Researcher: The surface in question is a patch of beta strands and adjoining loops on a CENP-V/GFA domain-containing protein from Sphingomonadales. The binder is a nanobody, and numbering runs sequentially along each chain, without an antibody scheme.

The target, possibly one domain of the protein: MTSRIAHCHCRQLQITTSGEPYAVVMCHCRGCQQRTGAPFGVGAYFKLSDYKIAGKSNPYVRTGASGSPFENRFCPDCGTTVYWLTPFHPDGIGIATGCFEGDDLPAPSRSVWESERHQWVDVPAKDRWLEGRGGAKVAE

The starting nanobody: QLQLVESGGGLVQAGGSLRLSCTASGSMGNSGWFRQGPGKEREFVAYITSKDGKPYYADSVKGRFTISRDNAKNTLYLQMNSLKSEDTAVYYCAARSYADTVKNVWGKGTRVTVSS

Structure prediction before any mutation:
Amino acid sequence: MTSRIAHCHCRQLQITTSGEPYAVVMCHCRGCQQRTGAPFGVGAYFKLSDYKIAGKSNPYVRTGASGSPFENRFCPDCGTTVYWLTPFHPDGIGIATGCFEGDDLPAPSRSVWESERHQWVDVPAKDRWLEGRGGAKVAE
Amino acid sequence: QLQLVESGGGLVQAGGSLRLSCTASGSMGNSGWFRQGPGKEREFVAYITSKDGKPYYADSVKGRFTISRDNAKNTLYLQMNSLKSEDTAVYYCAARSYADTVKNVWGKGTRVTVSS
Repeated sequence: MTSRIAHCHCRQLQITTSGEPYAVVMCHCRGCQQRTGAPFGVGAYFKLSDYKIAGKSNPYVRTGASGSPFENRFCPDCGTTVYWLTPFHPDGIGIATGCFEGDDLPAPSRSVWESERHQWVDVPAKDRWLEGRGGAKVAE
Repeated sequence: QLQLVESGGGLVQAGGSLRLSCTASGSMGNSGWFRQGPGKEREFVAYITSKDGKPYYADSVKGRFTISRDNAKNTLYLQMNSLKSEDTAVYYCAARSYADTVKNVWGKGTRVTVSS
């Protein structure tokens, strides 16, 4: 069973995970771009049974591209957004892949909101959507 | 342990209204309504944050549904107006049991049937 740790810059906010994420998603929506300061975000999603959170976090709730709330959880000391909650994953959390130590997370299997994708961003995933899952797919 | 009980479901004609209630055994954190239609996966309907009371809605219900809370009664409401046949579902209440928990507690659901 694989064990991993994700944390903020100052290590005050930490998440220990067990096993593999059930999804690794590359998201191009404006909200994810603003969260990361990069042209996309990547989240690894874990079930409630597969992680333990330590340290303090503050919430910032934004309206996601599909109208649902995204509750970002950031470290109050250093500002790093480490994880988020969303009604679309009511039984899990998303963890920012850049917060994990090491480089052994699976590559993204899904790419969403490619209608907002910067033209120079390559997408390694085969399951590609112009909007959220269930909407229009990217033409092959 | 936080417990949630939904009520207010029933049969209603298209264009009609219903108000769902979710009574909690104690204080709720962030909370919302979800639904599961026949042969479909459970989906987000409406959500309200406990800190500032800001509501959120799925695109399919915006302008027709209103979520609200009564903290004195530990009760979450969903006012559903201009109902459509596609709103037919079992409606579930979910809430976090206290601030900063990530785990939802779920109610047993209440059935809403919209006839044409």

How are the mutants compared?

Modeller: Each is built on the working design, the best so far, and judged against it. The structures, and whether a swap strengthens, weakens or maintains binding, are computed rather than measured.

Researcher: What does K54L+Y56F+D100N do to the nanobody?

Modeller: It is predicted to be harmless but no improvement, so the start remains the working design. The start has no reliable placement on the target. In the mutant, F56, beside the CDR2 loop, rests against target V61, R62, T63 and P69, while L54 in CDR2 and N100 in CDR3 find no lasting partner.

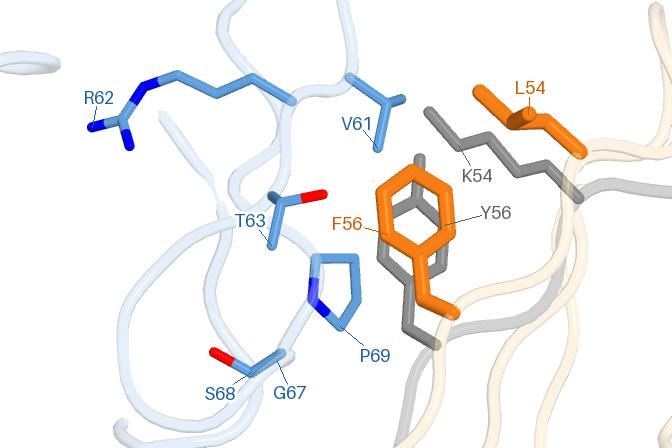
Y56F and K54L are shown near target V61, R62, T63 and P69, with old side chains gray, new ones orange and target residues blue. Throughout, dashed lines are the polar contacts of just the one model drawn; some don't hold up in repeat predictions, and the text doesn't count them.

Researcher: And V102A, in CDR3?

Modeller: That is predicted to impair binding and is dropped. Alanine offers less hydrophobic surface than valine, but neither version docks convincingly, so contacts cannot explain the loss.

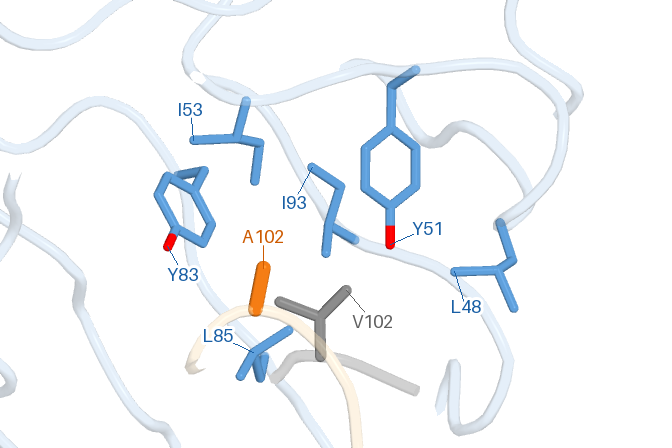
V102A is shown with target Y51, I53, Y83 and L85.

Researcher: What about Y47F+Y56H+R96K?

Modeller: This mutant is less likely to bind, by the model, and is set aside. It alters two tyrosines flanking CDR2 and an arginine in CDR3. With no dependable placement before or after, no single swap can be blamed.

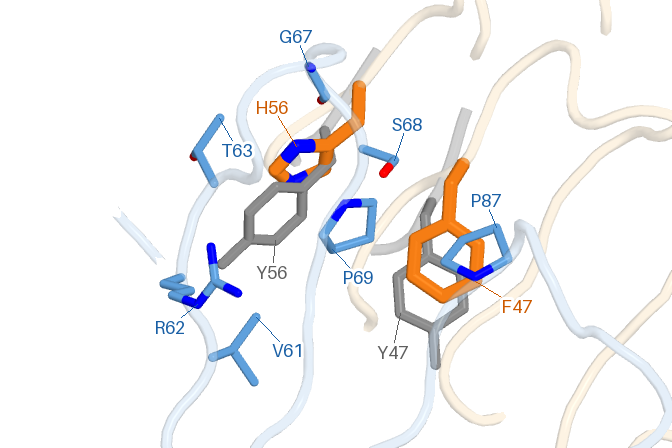
Y56H and Y47F appear with target V61, T63, P69 and P87.

Researcher: Does S50A matter?

Modeller: Predicted binding is essentially unchanged, and serine stays. The CDR2 alanine makes no persistent contact with the target, which may be why losing the hydroxyl matters little.

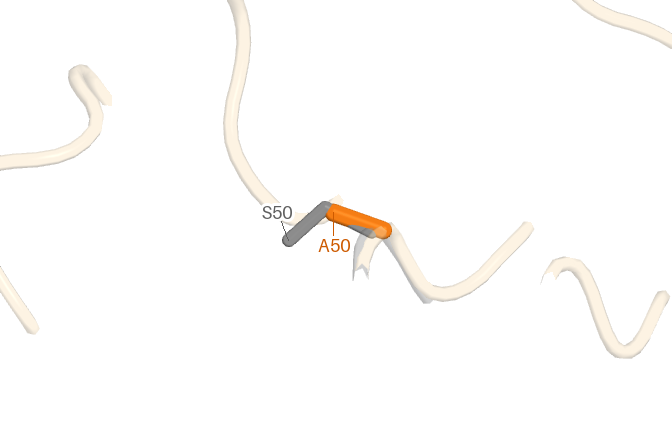
S50A is shown with no target residue near enough to draw.

Researcher: How does Y56V+V102Y+N104M fare?

Modeller: It is predicted to be harmful and is discarded. A ring disappears beside CDR2, while CDR3 gains a ring and a methionine. The binder's position remains too uncertain to suggest a cause.

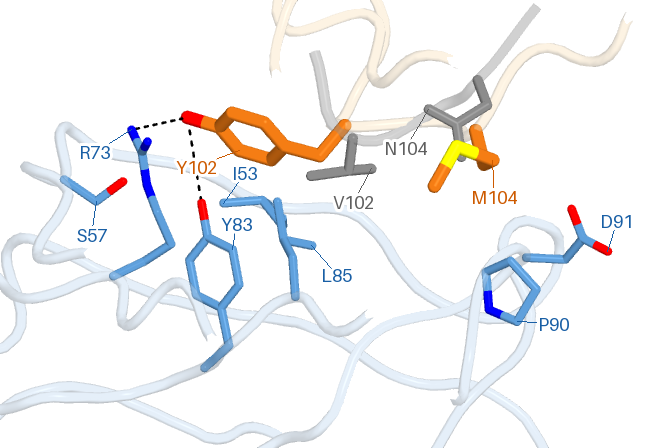
V102Y and N104M appear with target I53, R73, Y83, L85 and P90.

Researcher: And R96L alone?

Modeller: It is predicted to be harmless, with no gain, so arginine stays. The swap removes a positive charge from CDR3, but neither version settles clearly enough to show contacts.

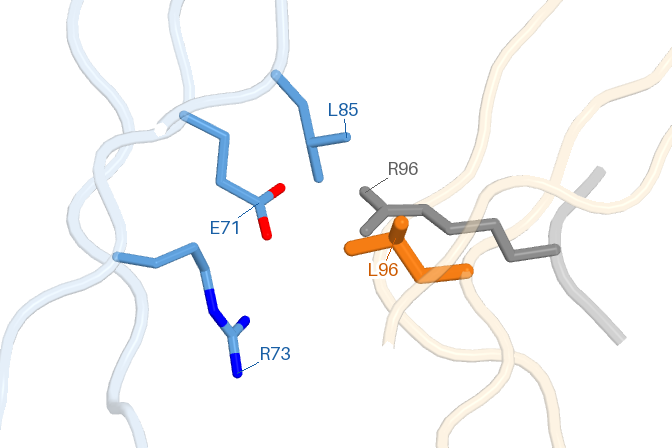
R96L is shown with target E71, R73 and L85.

Researcher: What happens with G29Y+T101P+N104W?

Modeller: It is predicted to improve binding greatly and becomes the working design. The previously unplaced binder now has defined contacts. Y29 in CDR1 lies against target E71 and hydrogen-bonds to both E71 and R73. In CDR3, W104 rests on the target's loop prolines, P87 and P90, while P101 grazes target R73 and L85.

Tyrosine can both donate and accept hydrogen bonds, which suits neighbouring opposite charges, and tryptophan's flat face suits proline rings. The swaps arrive together, though, so the credit is shared.

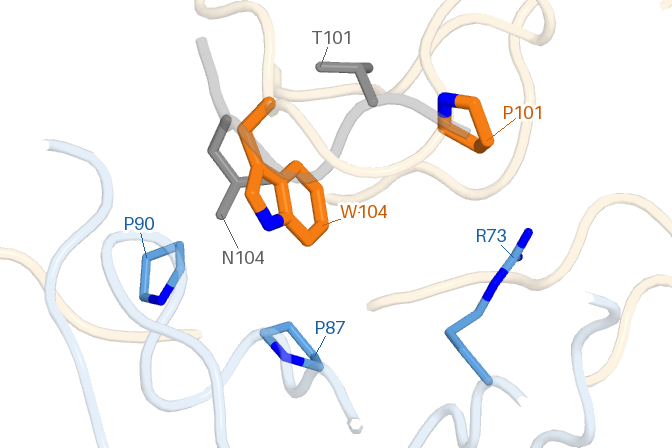
N104W and T101P appear with target R73, P87 and P90.

Researcher: From there, what of R96L+P101L+V102I?

Modeller: The mutant is far less likely to bind, by the model, and is rejected. Binder R96 forms a salt bridge with target E71, whereas leucine only brushes target L85. L101 makes a backbone hydrogen bond to target R73, and I102 keeps valine's contacts with target Y51 and I53 but loses Y83. Binder W104 also leaves target P87, as framework F44 meets target S68 and P69. Any of these changes could contribute.

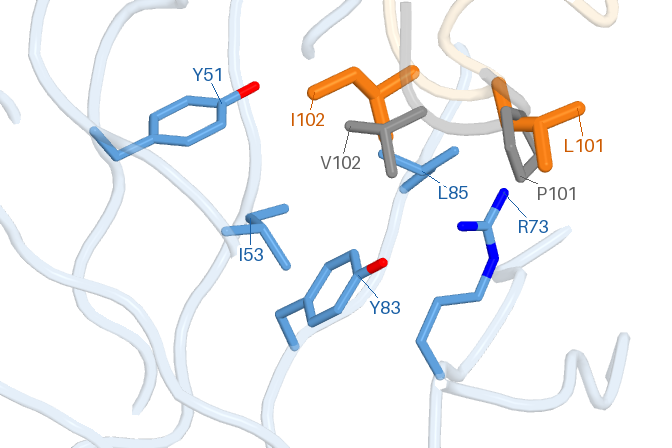
V102I and P101L appear with target Y51, I53, R73, Y83 and L85.

Researcher: What does V102P do?

Modeller: It is predicted to be helpful and is carried forward. Valine lies against target Y51, I53 and Y83; proline sits on R73 and L85 instead. Nearby, binder D100 gains hydrogen bonds to the side chain and backbone of target S57. Binder R96 trades its salt bridge with target E71 for packing on L85, and binder W106 leaves target P90. Proline restricts the backbone, so it may favor a CDR3 shape that fits better overall.

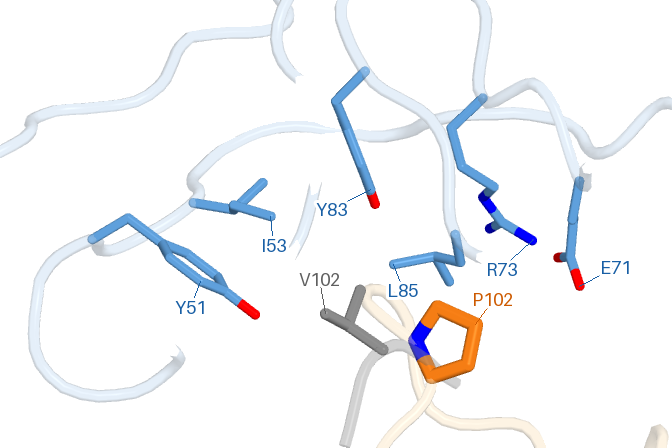
V102P is shown with target Y51, I53, R73, Y83 and L85.

Researcher: How does R96L behave in this setting?

Modeller: Here it is predicted to impair binding severely, so arginine stays. Either side chain touches target L85, but with leucine the binder shifts. Its K54 and Y56 lose contacts with target T63, and its D100 loses the bond to the backbone of target S57, while its F44 picks up target S68 and P69. Arginine may help maintain the binder's orientation, a role that would not show in the unplaced starting design.

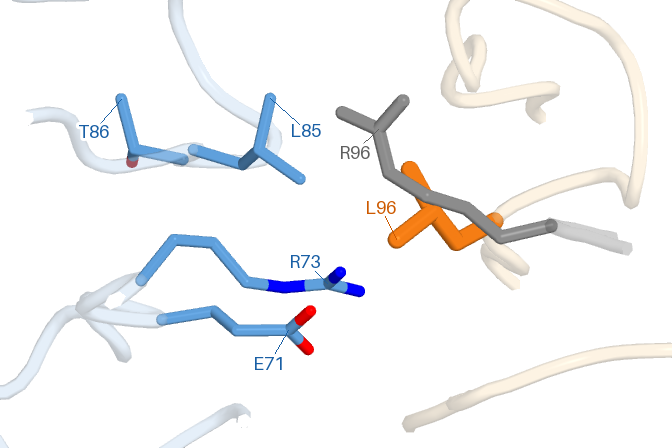
R96L appears with target E71, R73, L85 and T86.

Researcher: And R96F+D100A+W104M?

Modeller: That combination is predicted to be very harmful and is not kept. Binder D100 has hydrogen bonds to target S57 and a salt bridge with R73, all lost with alanine. M104 still touches target P90 but lacks tryptophan's bond to that residue's backbone and its contact with P87. F96 stays on target L85, and binder W106 regains target P90. Polar bonds and aromatic packing go together, so their costs cannot be separated.

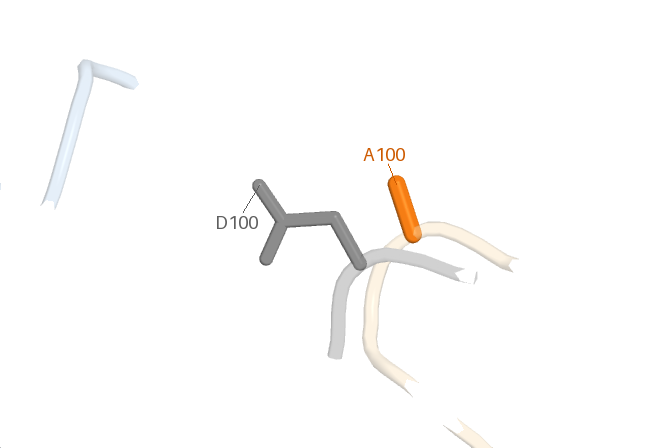
D100A is shown with the old binder laid onto the new pose and no target residue close enough to draw.

Researcher: What about D100H by itself?

Modeller: Binding becomes much less likely, by the model, and aspartate stays. The binder no longer has a trustworthy placement. Aspartate's small, negative side chain suits target S57 and R73, whereas the bulkier, mostly neutral histidine may fit poorly there.

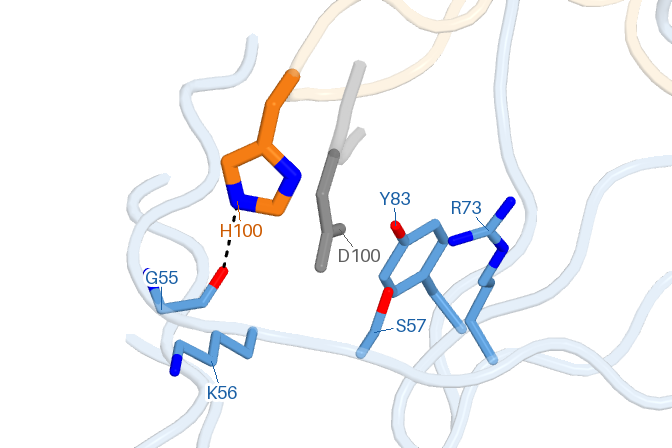
D100H appears with target K56, S57, R73 and Y83.

Researcher: How about Y29H+N30Y+Y56F?

Modeller: It is predicted to impair binding sharply, leaving the working design as it is. H29 loses tyrosine's hold on target E71. Y30 bonds to that glutamate, as asparagine does, and also packs against it and target V61. Where Y56 bonds to target T63 and covers T63, S68 and P69, phenylalanine merely skims T63 and G67. The whole binder moves, taking its F44 and Y47 off target P87. This mutant alone cannot show which swap is responsible.

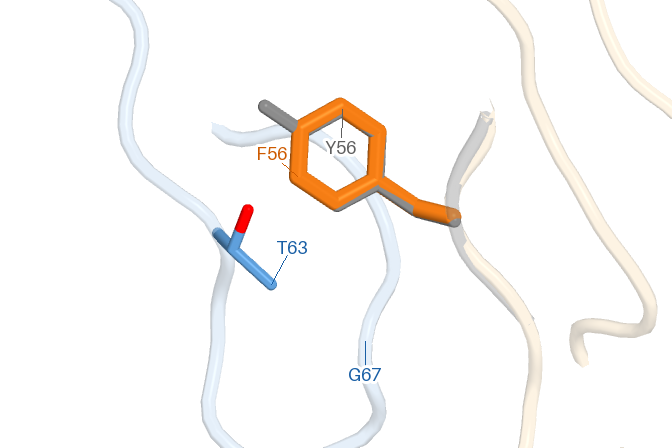
Y56F is shown near target T63 and G67, with the old binder laid onto the new pose.

Researcher: And N30Y on its own?

Modeller: It is predicted to be very harmful, so asparagine stays in CDR1. Tyrosine keeps a hydrogen bond to target E71 and adds packing on V61 and P69, but the binder shifts. Its Y29 loses target E71 and its F44 loses target P87, although its E41 gains a salt bridge with target R133. The larger ring seems to win its own contacts by displacing others.

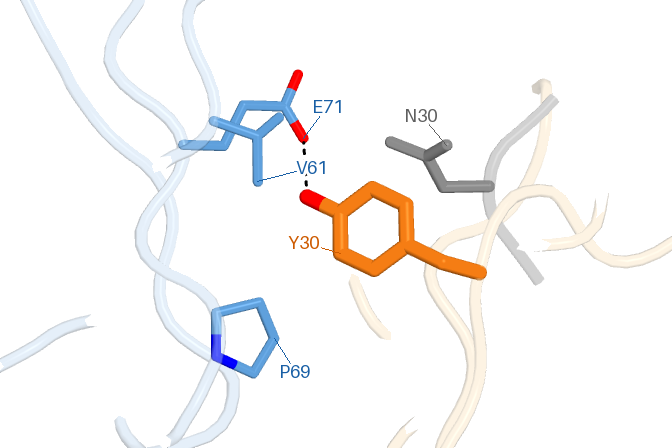
N30Y appears with target V61, P69 and E71.

Researcher: What about Y56F alone?

Modeller: It is predicted to impair binding and is dropped. The ring still lies on target S68 and P69, but both the hydrogen bond and the packing with T63 disappear. That suggests the hydroxyl matters in this arrangement. The earlier harmless mutant containing Y56F has other swaps too, and is compared with an unplaced design.

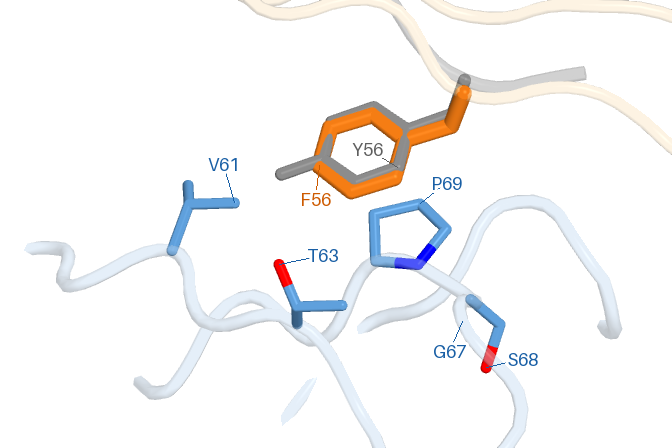
Y56F is shown with target T63, S68 and P69.

Researcher: What does T49L do in CDR2?

Modeller: It makes the nanobody more likely to bind, by the model, and joins the working design. Both side chains rest on target V61, so no new partner explains the gain. Leucine, larger and nonpolar, may cover that valine better.

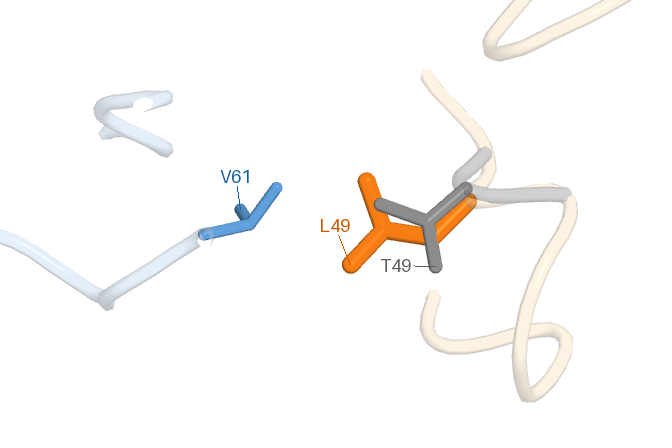
T49L appears beside target V61.

Researcher: And P102A?

Modeller: It is predicted to be harmless without being helpful, so proline stays. Proline's packing on target R73 and L85 gives way to light touches on L48, Y51, I53, Y83, L85 and I93. Binder P101 takes up target R73, while binder D100 loses its bonds to target S57 and R73. Those bonds therefore seem dispensable in this arrangement, and their loss alone may not explain D100H. Alanine at binder position 102 is predicted to be harmful in the starting design, so its effect appears to depend on context.

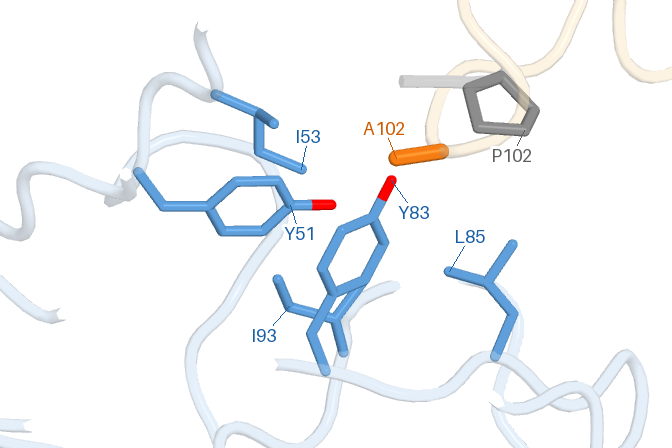
P102A is shown near target Y51, I53, Y83, L85 and I93, with the old binder laid onto the new pose.

Researcher: Which design comes out best overall?

Modeller: The one carrying G29Y+T49L+T101P+V102P+N104W. It is far more likely to bind than the start, by the model, and its interface is predicted with confidence.

Its sequence: QLQLVESGGGLVQAGGSLRLSCTASGSMYNSGWFRQGPGKEREFVAYILSKDGKPYYADSVKGRFTISRDNAKNTLYLQMNSLKSEDTAVYYCAARSYADPPKWVWGKGTRVTVSS

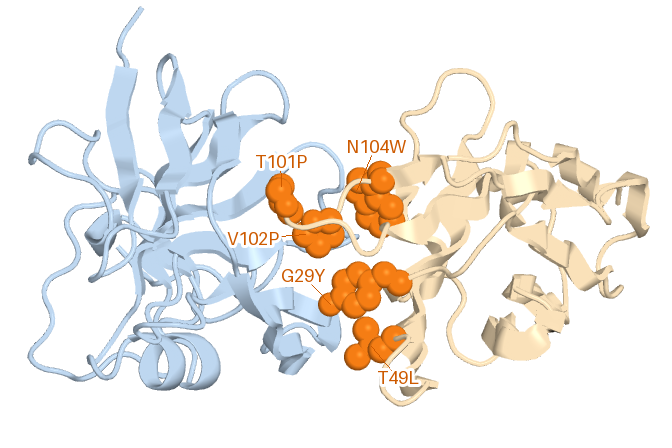
The whole final complex shows the target in pale blue and the binder in pale orange, with side chains that differ from the start as orange spheres.

Researcher: What does this target want from a binder?

Modeller: The predictions favor aromatic rings over its prolines. Binder W104 and F34 cover target P87 and P90, binder F44 meets target P87 and F88, and binder Y47 spans target P69 and P87.

Along the strands, they favor polar partners for polar residues: binder Y29 and a compact N30 for target E71, and binder K54 and Y56 for target T63. Hydrophobic target V61 is better matched by leucine than threonine at binder position 49.

In CDR3, they favor R96 against target L85 and a small, acidic D100 near target S57 and R73. Binder P101 rests on target I53, and binder P102 on target R73 and L85, though alanine does about as well at 102.

The swaps to avoid in this interface are R96L, N30Y, D100H and, less severely, Y56F. Keeping or adding a local contact is not enough: the predictions favor side chains that fit while leaving the rest of the binder seated.